The target is a sigma factor from Odoribacter splanchnicus.

Target sequence: MSFSSTDEYQKFETLFKQYYSGLVVYASRFTGNTENAEDFVHDLFIHIWEDNRILGTDHIKAYLFRNIQ

Starting binder sequence: MSEAERRRQAELLARMRALLDEAIGYKDRFIEEDERNLPGGEVAPEVEKLASGVFMFQELVARKPTSIPILEKIVAQLEDLVARMEAVKRRRQQ

Co-folded model of the target and the binder:
Amino acid sequence: MSFSSTDEYQKFETLFKQYYSGLVVYASRFTGNTENAEDFVHDLFIHIWEDNRILGTDHIKAYLFRNIQ
Amino acid sequence: MSEAERRRQAELLARMRALLDEAIGYKDRFIEEDERNLPGGEVAPEVEKLASGVFMFQELVARKPTSIPILEKIVAQLEDLVARMEAVKRRRQQ
């Protein structure tokens, strides 16, 4: 058995839903406003979407928060 | 905010919505084609990736961004997504 592309797609959507709003709140502490925080988090998720190798680890939460700081 | 800035924002919002609607249309078409044509009703990996991009932009648009620099970035990214989808459509019309 191997992972299908459907599983990677579902992982991305789950990750987005789970972390987007929390990451924006966290990032706004450093950017000073919500719009810049949203822009930063959006860029992070587009990067993850383009390079799905990032999705495949138990380190994804640490990756997301490290890239905000 | 100046009248020029309001006009620019309105133009970007309208463009953003139009591009998203186009991308959704491509996604729905490609999924329908793949489910009809591939064994077991599977969807091609390239279409699944594009559909996840559409998901992401639907979520971002639903958050109603208003900043002109952010709207310009989203529009450019949607233009790229649509261009990639148009390339898929052309390959399928061979």

All structures and binding outcomes here are computed predictions, and none has been checked by experiment.

## Candidate 1

Does Ala51→Thr weaken or strengthen the binder's grip? Ala51, in the binder's second helix, only grazes target Tyr9.

Result: It weakens the predicted grip, so the starting design remains the template, the design on which substitutions are made. Thr51 meets target Phe3 and the pose shifts. Contacts form elsewhere, but binder Glu48 leaves target Ser5 and Thr6, and binder Lys49 loses a backbone hydrogen bond to target Trp49. The branched side chain may need more room than the original pose offers.

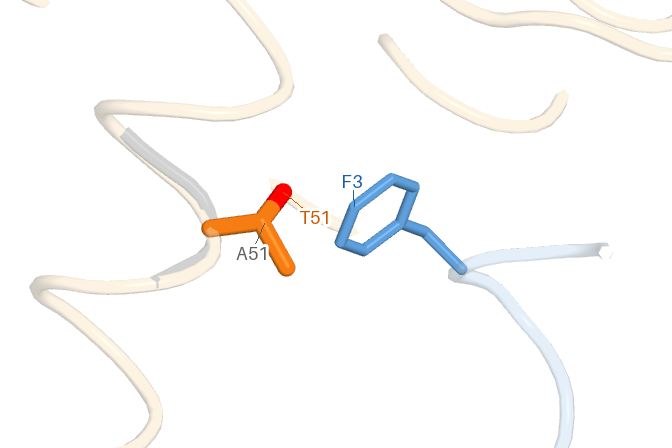
Ala51→Thr beside target Phe3, with the old side chain in gray, the new one in orange and target residues in blue. Here and below, any dashes link polar atoms that lie close in one sampled model; the description keeps to bonds found in a majority of the models.

## Candidate 2

Would Glu35→Arg with Ser52→Ile disrupt binding? Binder Glu35, in the first helix, has no lasting target contact. Ser52, in the second, lies against target Tyr9 and hydrogen-bonds to target Trp49.

Result: No, predicted binding improves, and both substitutions enter the template. Ile52 packs against target Glu8, Tyr9 and Phe12, while Arg35 makes no steady contact. Covering aromatic rings with a nonpolar side chain plausibly outweighs the lost hydrogen bond, though the pairing leaves the credit uncertain.

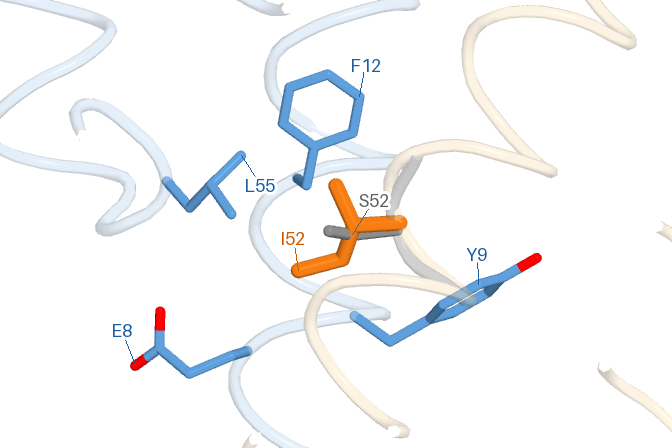
Ser52→Ile with target Glu8, Tyr9 and Phe12.

## Candidate 3

How does Glu42→Met with Phe55→His look for binding? Binder Glu42, in a loop, brushes target Ser5. Phe55, in the second helix, rests on target Tyr9, Phe12, Glu13 and Phe16.

Result: Very poor; predicted binding deteriorates sharply, and no reliable pose emerges. Histidine is smaller and more polar than phenylalanine and may suit this aromatic patch badly, although Met42 could contribute.

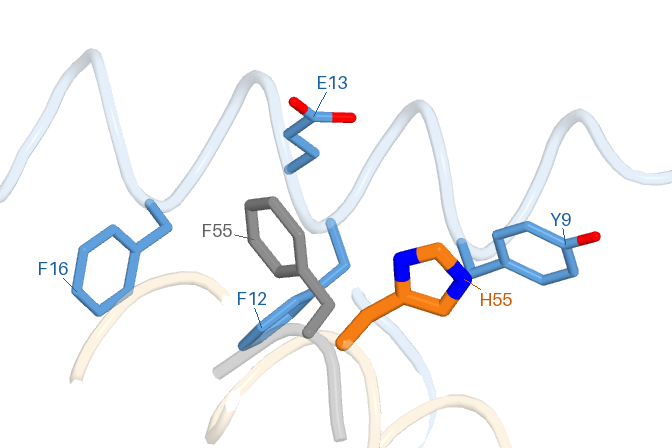
Phe55→His with target Tyr9, Phe12, Glu13 and Phe16.

## Candidate 4

Does Glu48→Ile with Phe55→Glu loosen or tighten the grip? In the binder's second helix, Glu48 touches target Ser5 and Glu8, and Phe55 covers the patch around target Phe12.

Result: It greatly loosens the predicted grip, and the binder cannot be placed with confidence. Glu55 would bring a negative charge among aromatic rings and close to target Glu13. That is a likely cost, but it cannot be separated from the change at 48.

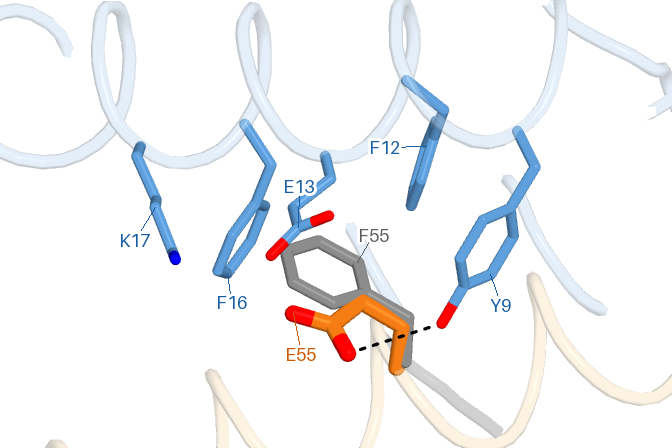
Phe55→Glu with target Tyr9, Phe12, Glu13, Phe16 and Lys17.

## Candidate 5

Would Phe57→Gln with Leu81→Ala disrupt binding? Binder Phe57, in the second helix, and Leu81, in the third, both lean on target Trp49.

Result: Yes, predicted binding is severely disrupted, with no dependable pose. Both substitutions take nonpolar surface away from the same tryptophan, and they may also loosen the packing between the binder's helices.

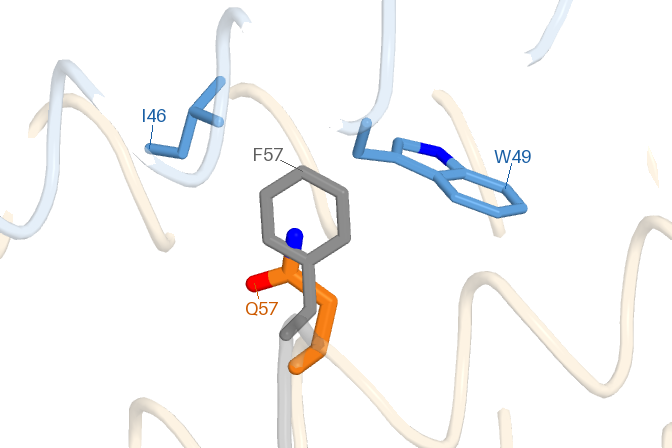
Phe57→Gln with target Ile46 and Trp49.

## Candidate 6

How does Pro45→Ser look for binding? Pro45 sits early in the binder's second helix and has no regular partner on the target.

Result: Unremarkable, with predicted binding about the same, so the template keeps proline. Ser45 also stays clear of the target, which probably explains the tolerance. Binder Glu48 loses its packing against target Glu8 at no evident cost.

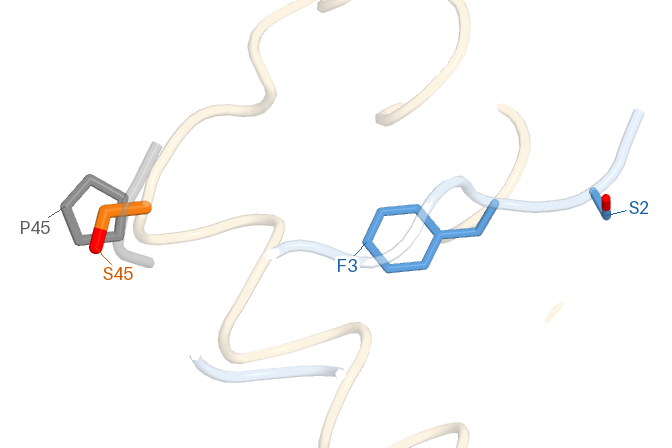
Pro45→Ser with target Ser2 and Phe3.

## Candidate 7

Does Phe55→Leu weaken or strengthen the hold on the target? Binder Phe55 spans target Tyr9, Phe12, Glu13 and Phe16.

Result: It weakens the predicted hold. Leu55 retains Tyr9, Phe12 and Glu13 but falls short of Phe16, and binder Val43 loses its backbone hydrogen bond to target Ser5. Being nonpolar seems insufficient here: the patch apparently calls for the reach and flat face of a phenyl ring.

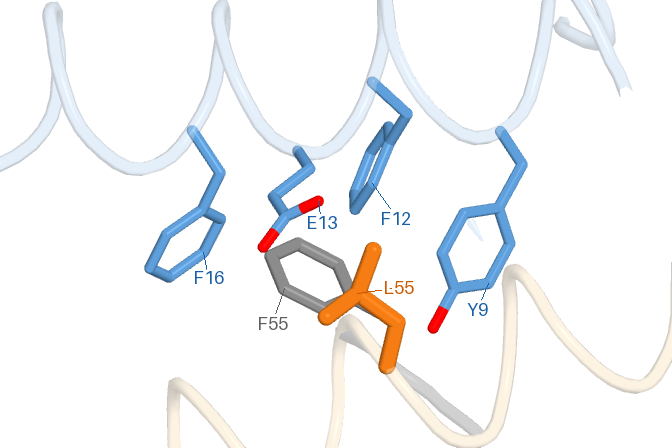
Phe55→Leu with target Tyr9, Phe12, Glu13 and Phe16.

## Candidate 8

Would Arg63→Asp disrupt binding? Arg63, late in the binder's second helix, lies against target Tyr20.

Result: Yes, predicted binding suffers heavily, and no trustworthy pose is found. Arginine can lay its long chain and flat, positive tip along an aromatic ring. Aspartate probably cannot reach, and it adds negative charge opposite an already acidic target.

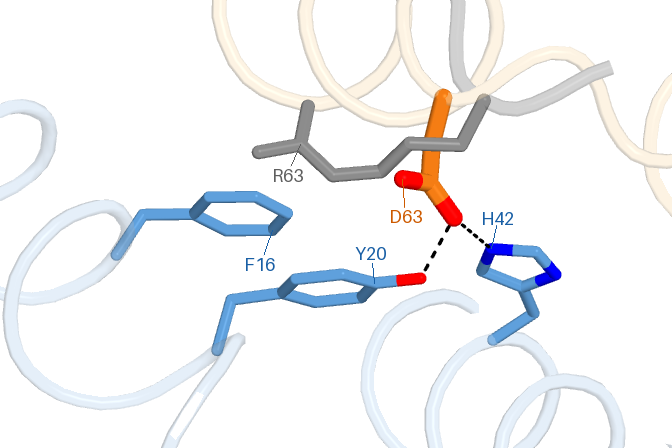
Arg63→Asp with target Phe16, Tyr20 and His42.

## Candidate 9

How does Val43→Ile look for binding? Val43, in a binder loop, packs against target Ser5 and hydrogen-bonds to it through the backbone.

Result: Predicted binding is essentially unchanged, and valine stays. Ile43 touches target Phe3 and Thr6 in place of Ser5. The slightly larger side chain appears to trade one peripheral set of contacts for another of similar worth.

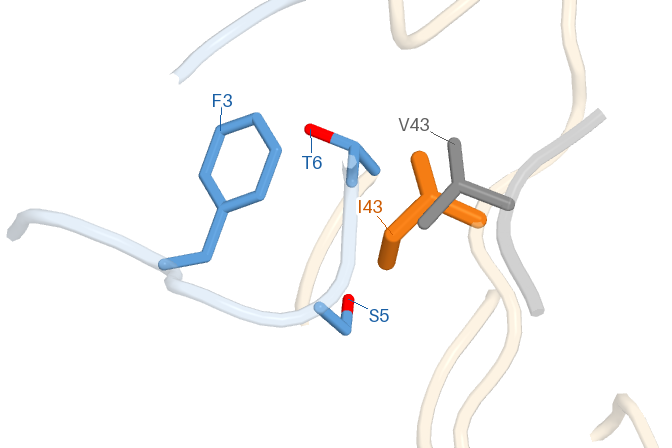
Val43→Ile with target Phe3, Ser5 and Thr6.

## Candidate 10

Does Phe57→Leu loosen or tighten the grip? Binder Phe57 packs against target Trp49.

Result: It loosens the predicted grip. Leu57 has no lasting target contact. Binder Arg84 now touches Trp49 and binder Arg35 hydrogen-bonds to the backbone of target Ser2, but these gains do not compensate. As at position 55, leucine seems too short to replace the ring.

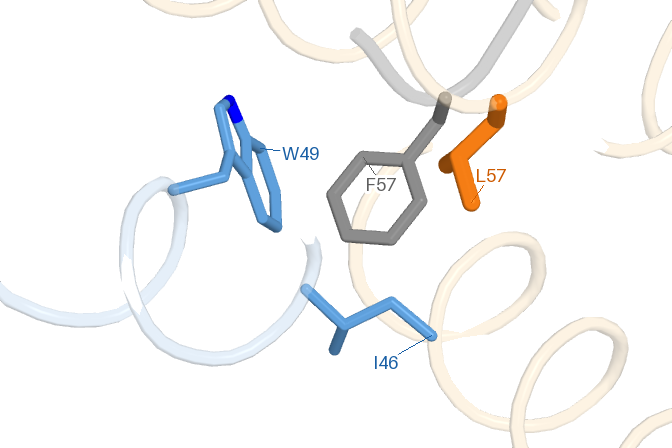
Phe57→Leu with target Ile46 and Trp49.

## Candidate 11

Would Glu48→Gln with Arg63→Val disrupt binding? Toward opposite ends of the binder's second helix, Glu48 meets target Ser5 and Glu8, and Arg63 meets target Tyr20.

Result: Yes, predicted binding falls steeply, leaving no credible pose. Glutamine is the milder change, while valine, like aspartate, removes the length and positive charge at 63. That makes Val63 the likelier cause, though Gln48 is not cleared.

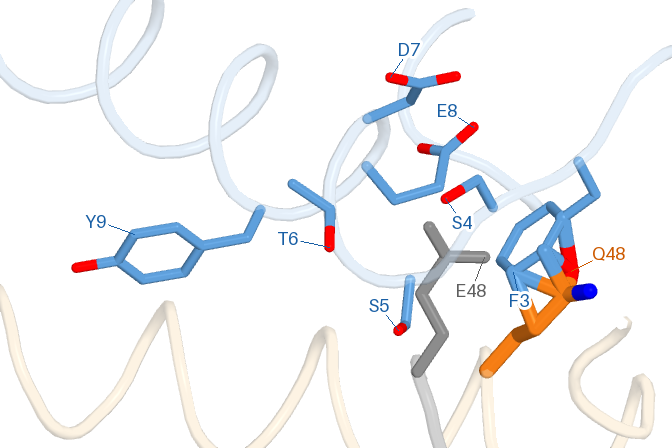
Glu48→Gln with target residues Phe3 through Tyr9.

## Candidate 12

How does Glu59→Met look for binding? Glu59, in the binder's second helix, rests against target Phe16.

Result: Very poor; predicted binding drops so far that the pose is uncertain. The contacts do not explain this, since methionine should suit a phenyl ring. Glutamate's charge may matter, perhaps because target Lys17 is nearby, but no salt bridge to it is seen.

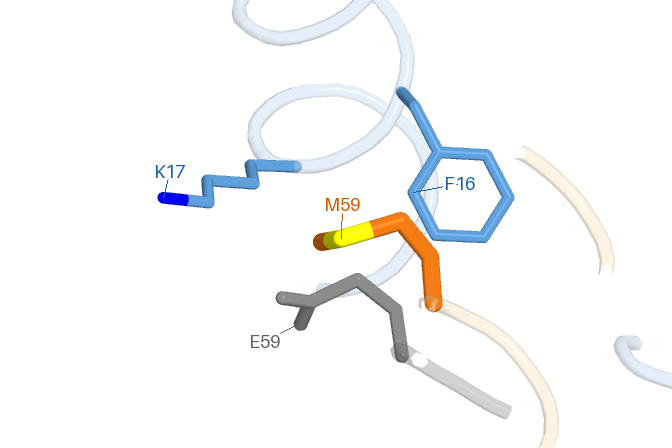
Glu59→Met with target Phe16 and Lys17.

## Candidate 13

Does Val43→Arg with Phe55→Leu weaken or strengthen the grip? Binder Val43 packs on and hydrogen-bonds to target Ser5, while Phe55 covers target Tyr9, Phe12, Glu13 and Phe16.

Result: It weakens the predicted grip. Arg43 forms a salt bridge with target Asp7, but Leu55 again misses Phe16, and binder Glu59 comes close to the like-charged target Glu13. Leu55 is unfavorable alone, and an exposed salt bridge apparently cannot make up for it.

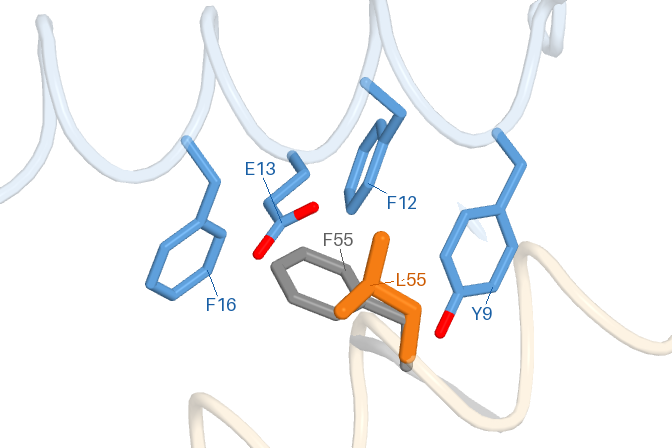
Phe55→Leu with target Tyr9, Phe12, Glu13 and Phe16.

## Candidate 14

Would Ile52→Arg with Gly53→Met disrupt binding? In the binder's second helix, Ile52 sits against target Glu8, Tyr9 and Phe12, and Gly53 just skims target Trp49.

Result: Yes, predicted binding is badly disrupted, with no convincing pose. Arginine brings charge to a largely aromatic site, and methionine adds bulk where there was no side chain. Either could keep the helix from settling against the target.

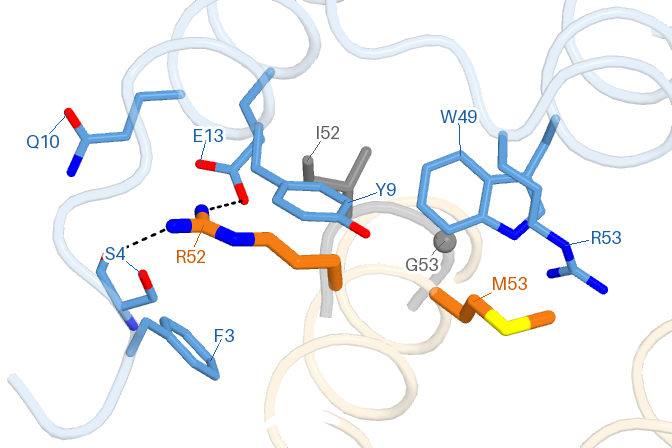
Ile52→Arg and Gly53→Met with target residues including Tyr9, Glu13 and Trp49.

## Candidate 15

How does Val43→His with Glu59→Leu look for binding? Binder Val43 contacts target Ser5 from its loop, and Glu59 touches target Phe16.

Result: Very poor; predicted binding deteriorates greatly, and no pose is secure. Position 43 accepts isoleucine, whereas a nonpolar residue at 59 is damaging alone in candidate 12. Suspicion therefore falls on Leu59, although His43 is never tested separately.

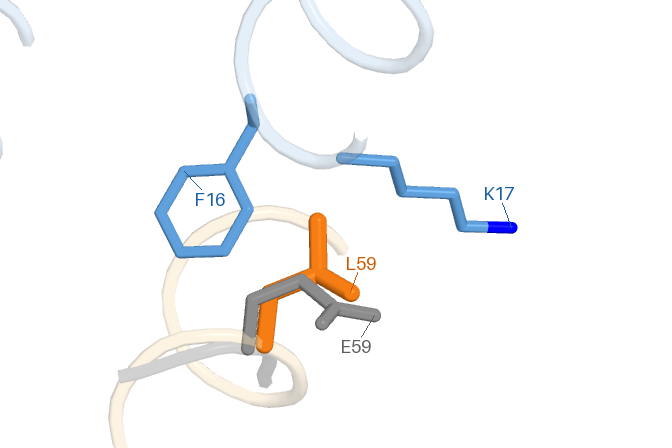
Glu59→Leu with target Phe16 and Lys17.

## Candidate 16

Does Leu38→Arg with Ile52→Ser loosen or tighten the hold? Leu38, in a binder loop, has no steady contact with the target, while Ile52 packs against target Glu8, Tyr9 and Phe12.

Result: It loosens the predicted hold. Ser52 touches Tyr9 and regains its hydrogen bond to target Trp49, but leaves Glu8 and Phe12. Binder Ala51 also slips off Tyr9. Arg38 stays away from the target, so this reversal supports, without proving, the idea that Ile52 drives the gain in candidate 2.

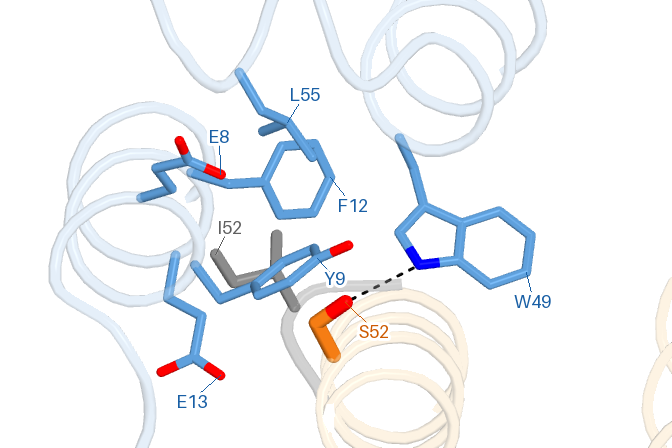
Ile52→Ser with target Glu8, Tyr9, Phe12 and Trp49.

## Candidate 17

Would Ile70→Met with Lys73→Ala disrupt binding? In the binder's third helix, Ile70 touches target Asp39, and Lys73 forms a salt bridge with target Asp43.

Result: No, predicted binding looks undisturbed, and the template stays as it is. Met70 reaches target His42 as well as Asp39, while Ala73 loses touch with the target. Either the salt bridge is worth little or the added packing offsets its loss.

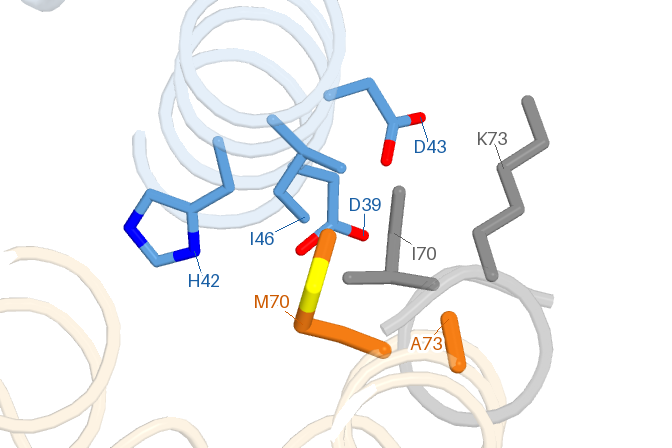
Ile70→Met and Lys73→Ala with target Asp39, His42, Asp43 and Ile46.

## Candidate 18

How does Ile52→Leu with Ser67→Lys look for binding? Binder Ile52 contacts target Glu8, Tyr9 and Phe12. Ser67, in the loop before the third helix, lightly touches target Asp39.

Result: Very poor; predicted binding declines sharply, without a reliable pose. The contacts offer no clear explanation, as leucine is still nonpolar and lysine might suit an acidic neighbor. Isoleucine's particular branching may matter, or lysine may disturb the loop.

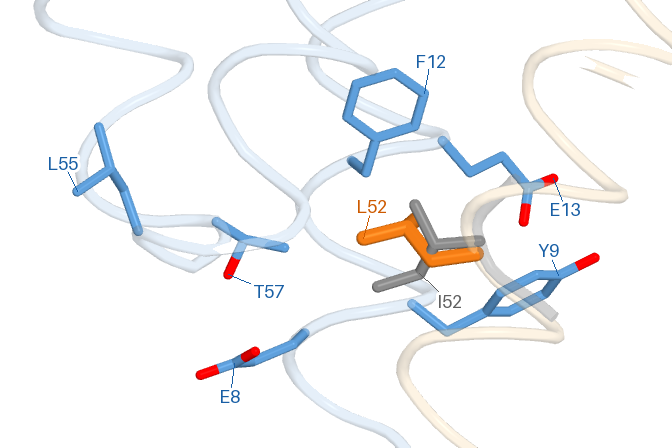
Ile52→Leu with target Glu8, Tyr9, Phe12 and Glu13.

## Candidate 19

Does Leu60→Phe weaken or strengthen the grip? Leu60, in the binder's second helix, packs against target Phe16 and His42.

Result: It strengthens the predicted grip, and Phe60 joins the template. The ring keeps both partners and extends to target Ile46, probably filling space that leucine leaves open. Binder Lys49 gains a hydrogen bond to target Asn52 and binder Arg84 packs on target Trp49. Binder Val43's hydrogen bond to target Ser5 disappears, so it seems dispensable.

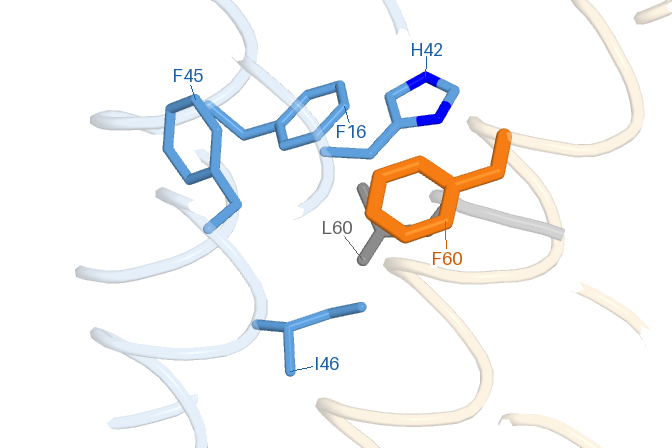
Leu60→Phe with target Phe16, His42, Phe45 and Ile46.

## The resulting design

Candidate 19 is the best design overall. It carries Glu35→Arg, Ser52→Ile and Leu60→Phe, and is predicted to bind far better than the starting design, with a confidently modelled interface.

Final binder sequence: MSEAERRRQAELLARMRALLDEAIGYKDRFIEEDRRNLPGGEVAPEVEKLAIGVFMFQEFVARKPTSIPILEKIVAQLEDLVARMEAVKRRRQQ

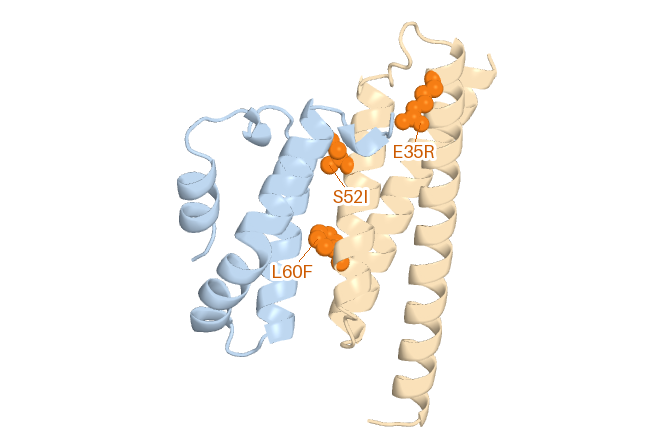
The whole final complex, with the target in pale blue, the binder in pale orange and the side chains that differ from the start as orange spheres.

## What this target wants

The predictions favor a binder whose second helix covers the target's aromatic and nonpolar surface: Tyr9, Phe12, Phe16, Phe45, Ile46 and Trp49. On the binder, that means isoleucine at 52 and phenylalanine at 55 and 60, where rings do better than leucine. Binder Met56 lies in the middle of this surface, though it is never varied. Phenylalanine is also preferred at 57, despite having no steady target contact in the final model.

Around that core, the predictions favor keeping binder Arg63 against target Tyr20 and Glu59 beside target Phe16. Binder Lys49, Leu81 and Arg84 surround target Trp49, but their individual worth is untested. There is some latitude at binder positions 43 and 45, and at 70 and 73 when changed together.

The changes to avoid are smaller side chains at 55 and 57, a short or acidic one at 63, a nonpolar one at 59, and threonine at 51. Polar or charged residues at 52 and 55 also look risky, though they are only introduced alongside other substitutions. Overall, well-fitted nonpolar packing appears to do more for predicted binding than an extra hydrogen bond or salt bridge at the rim.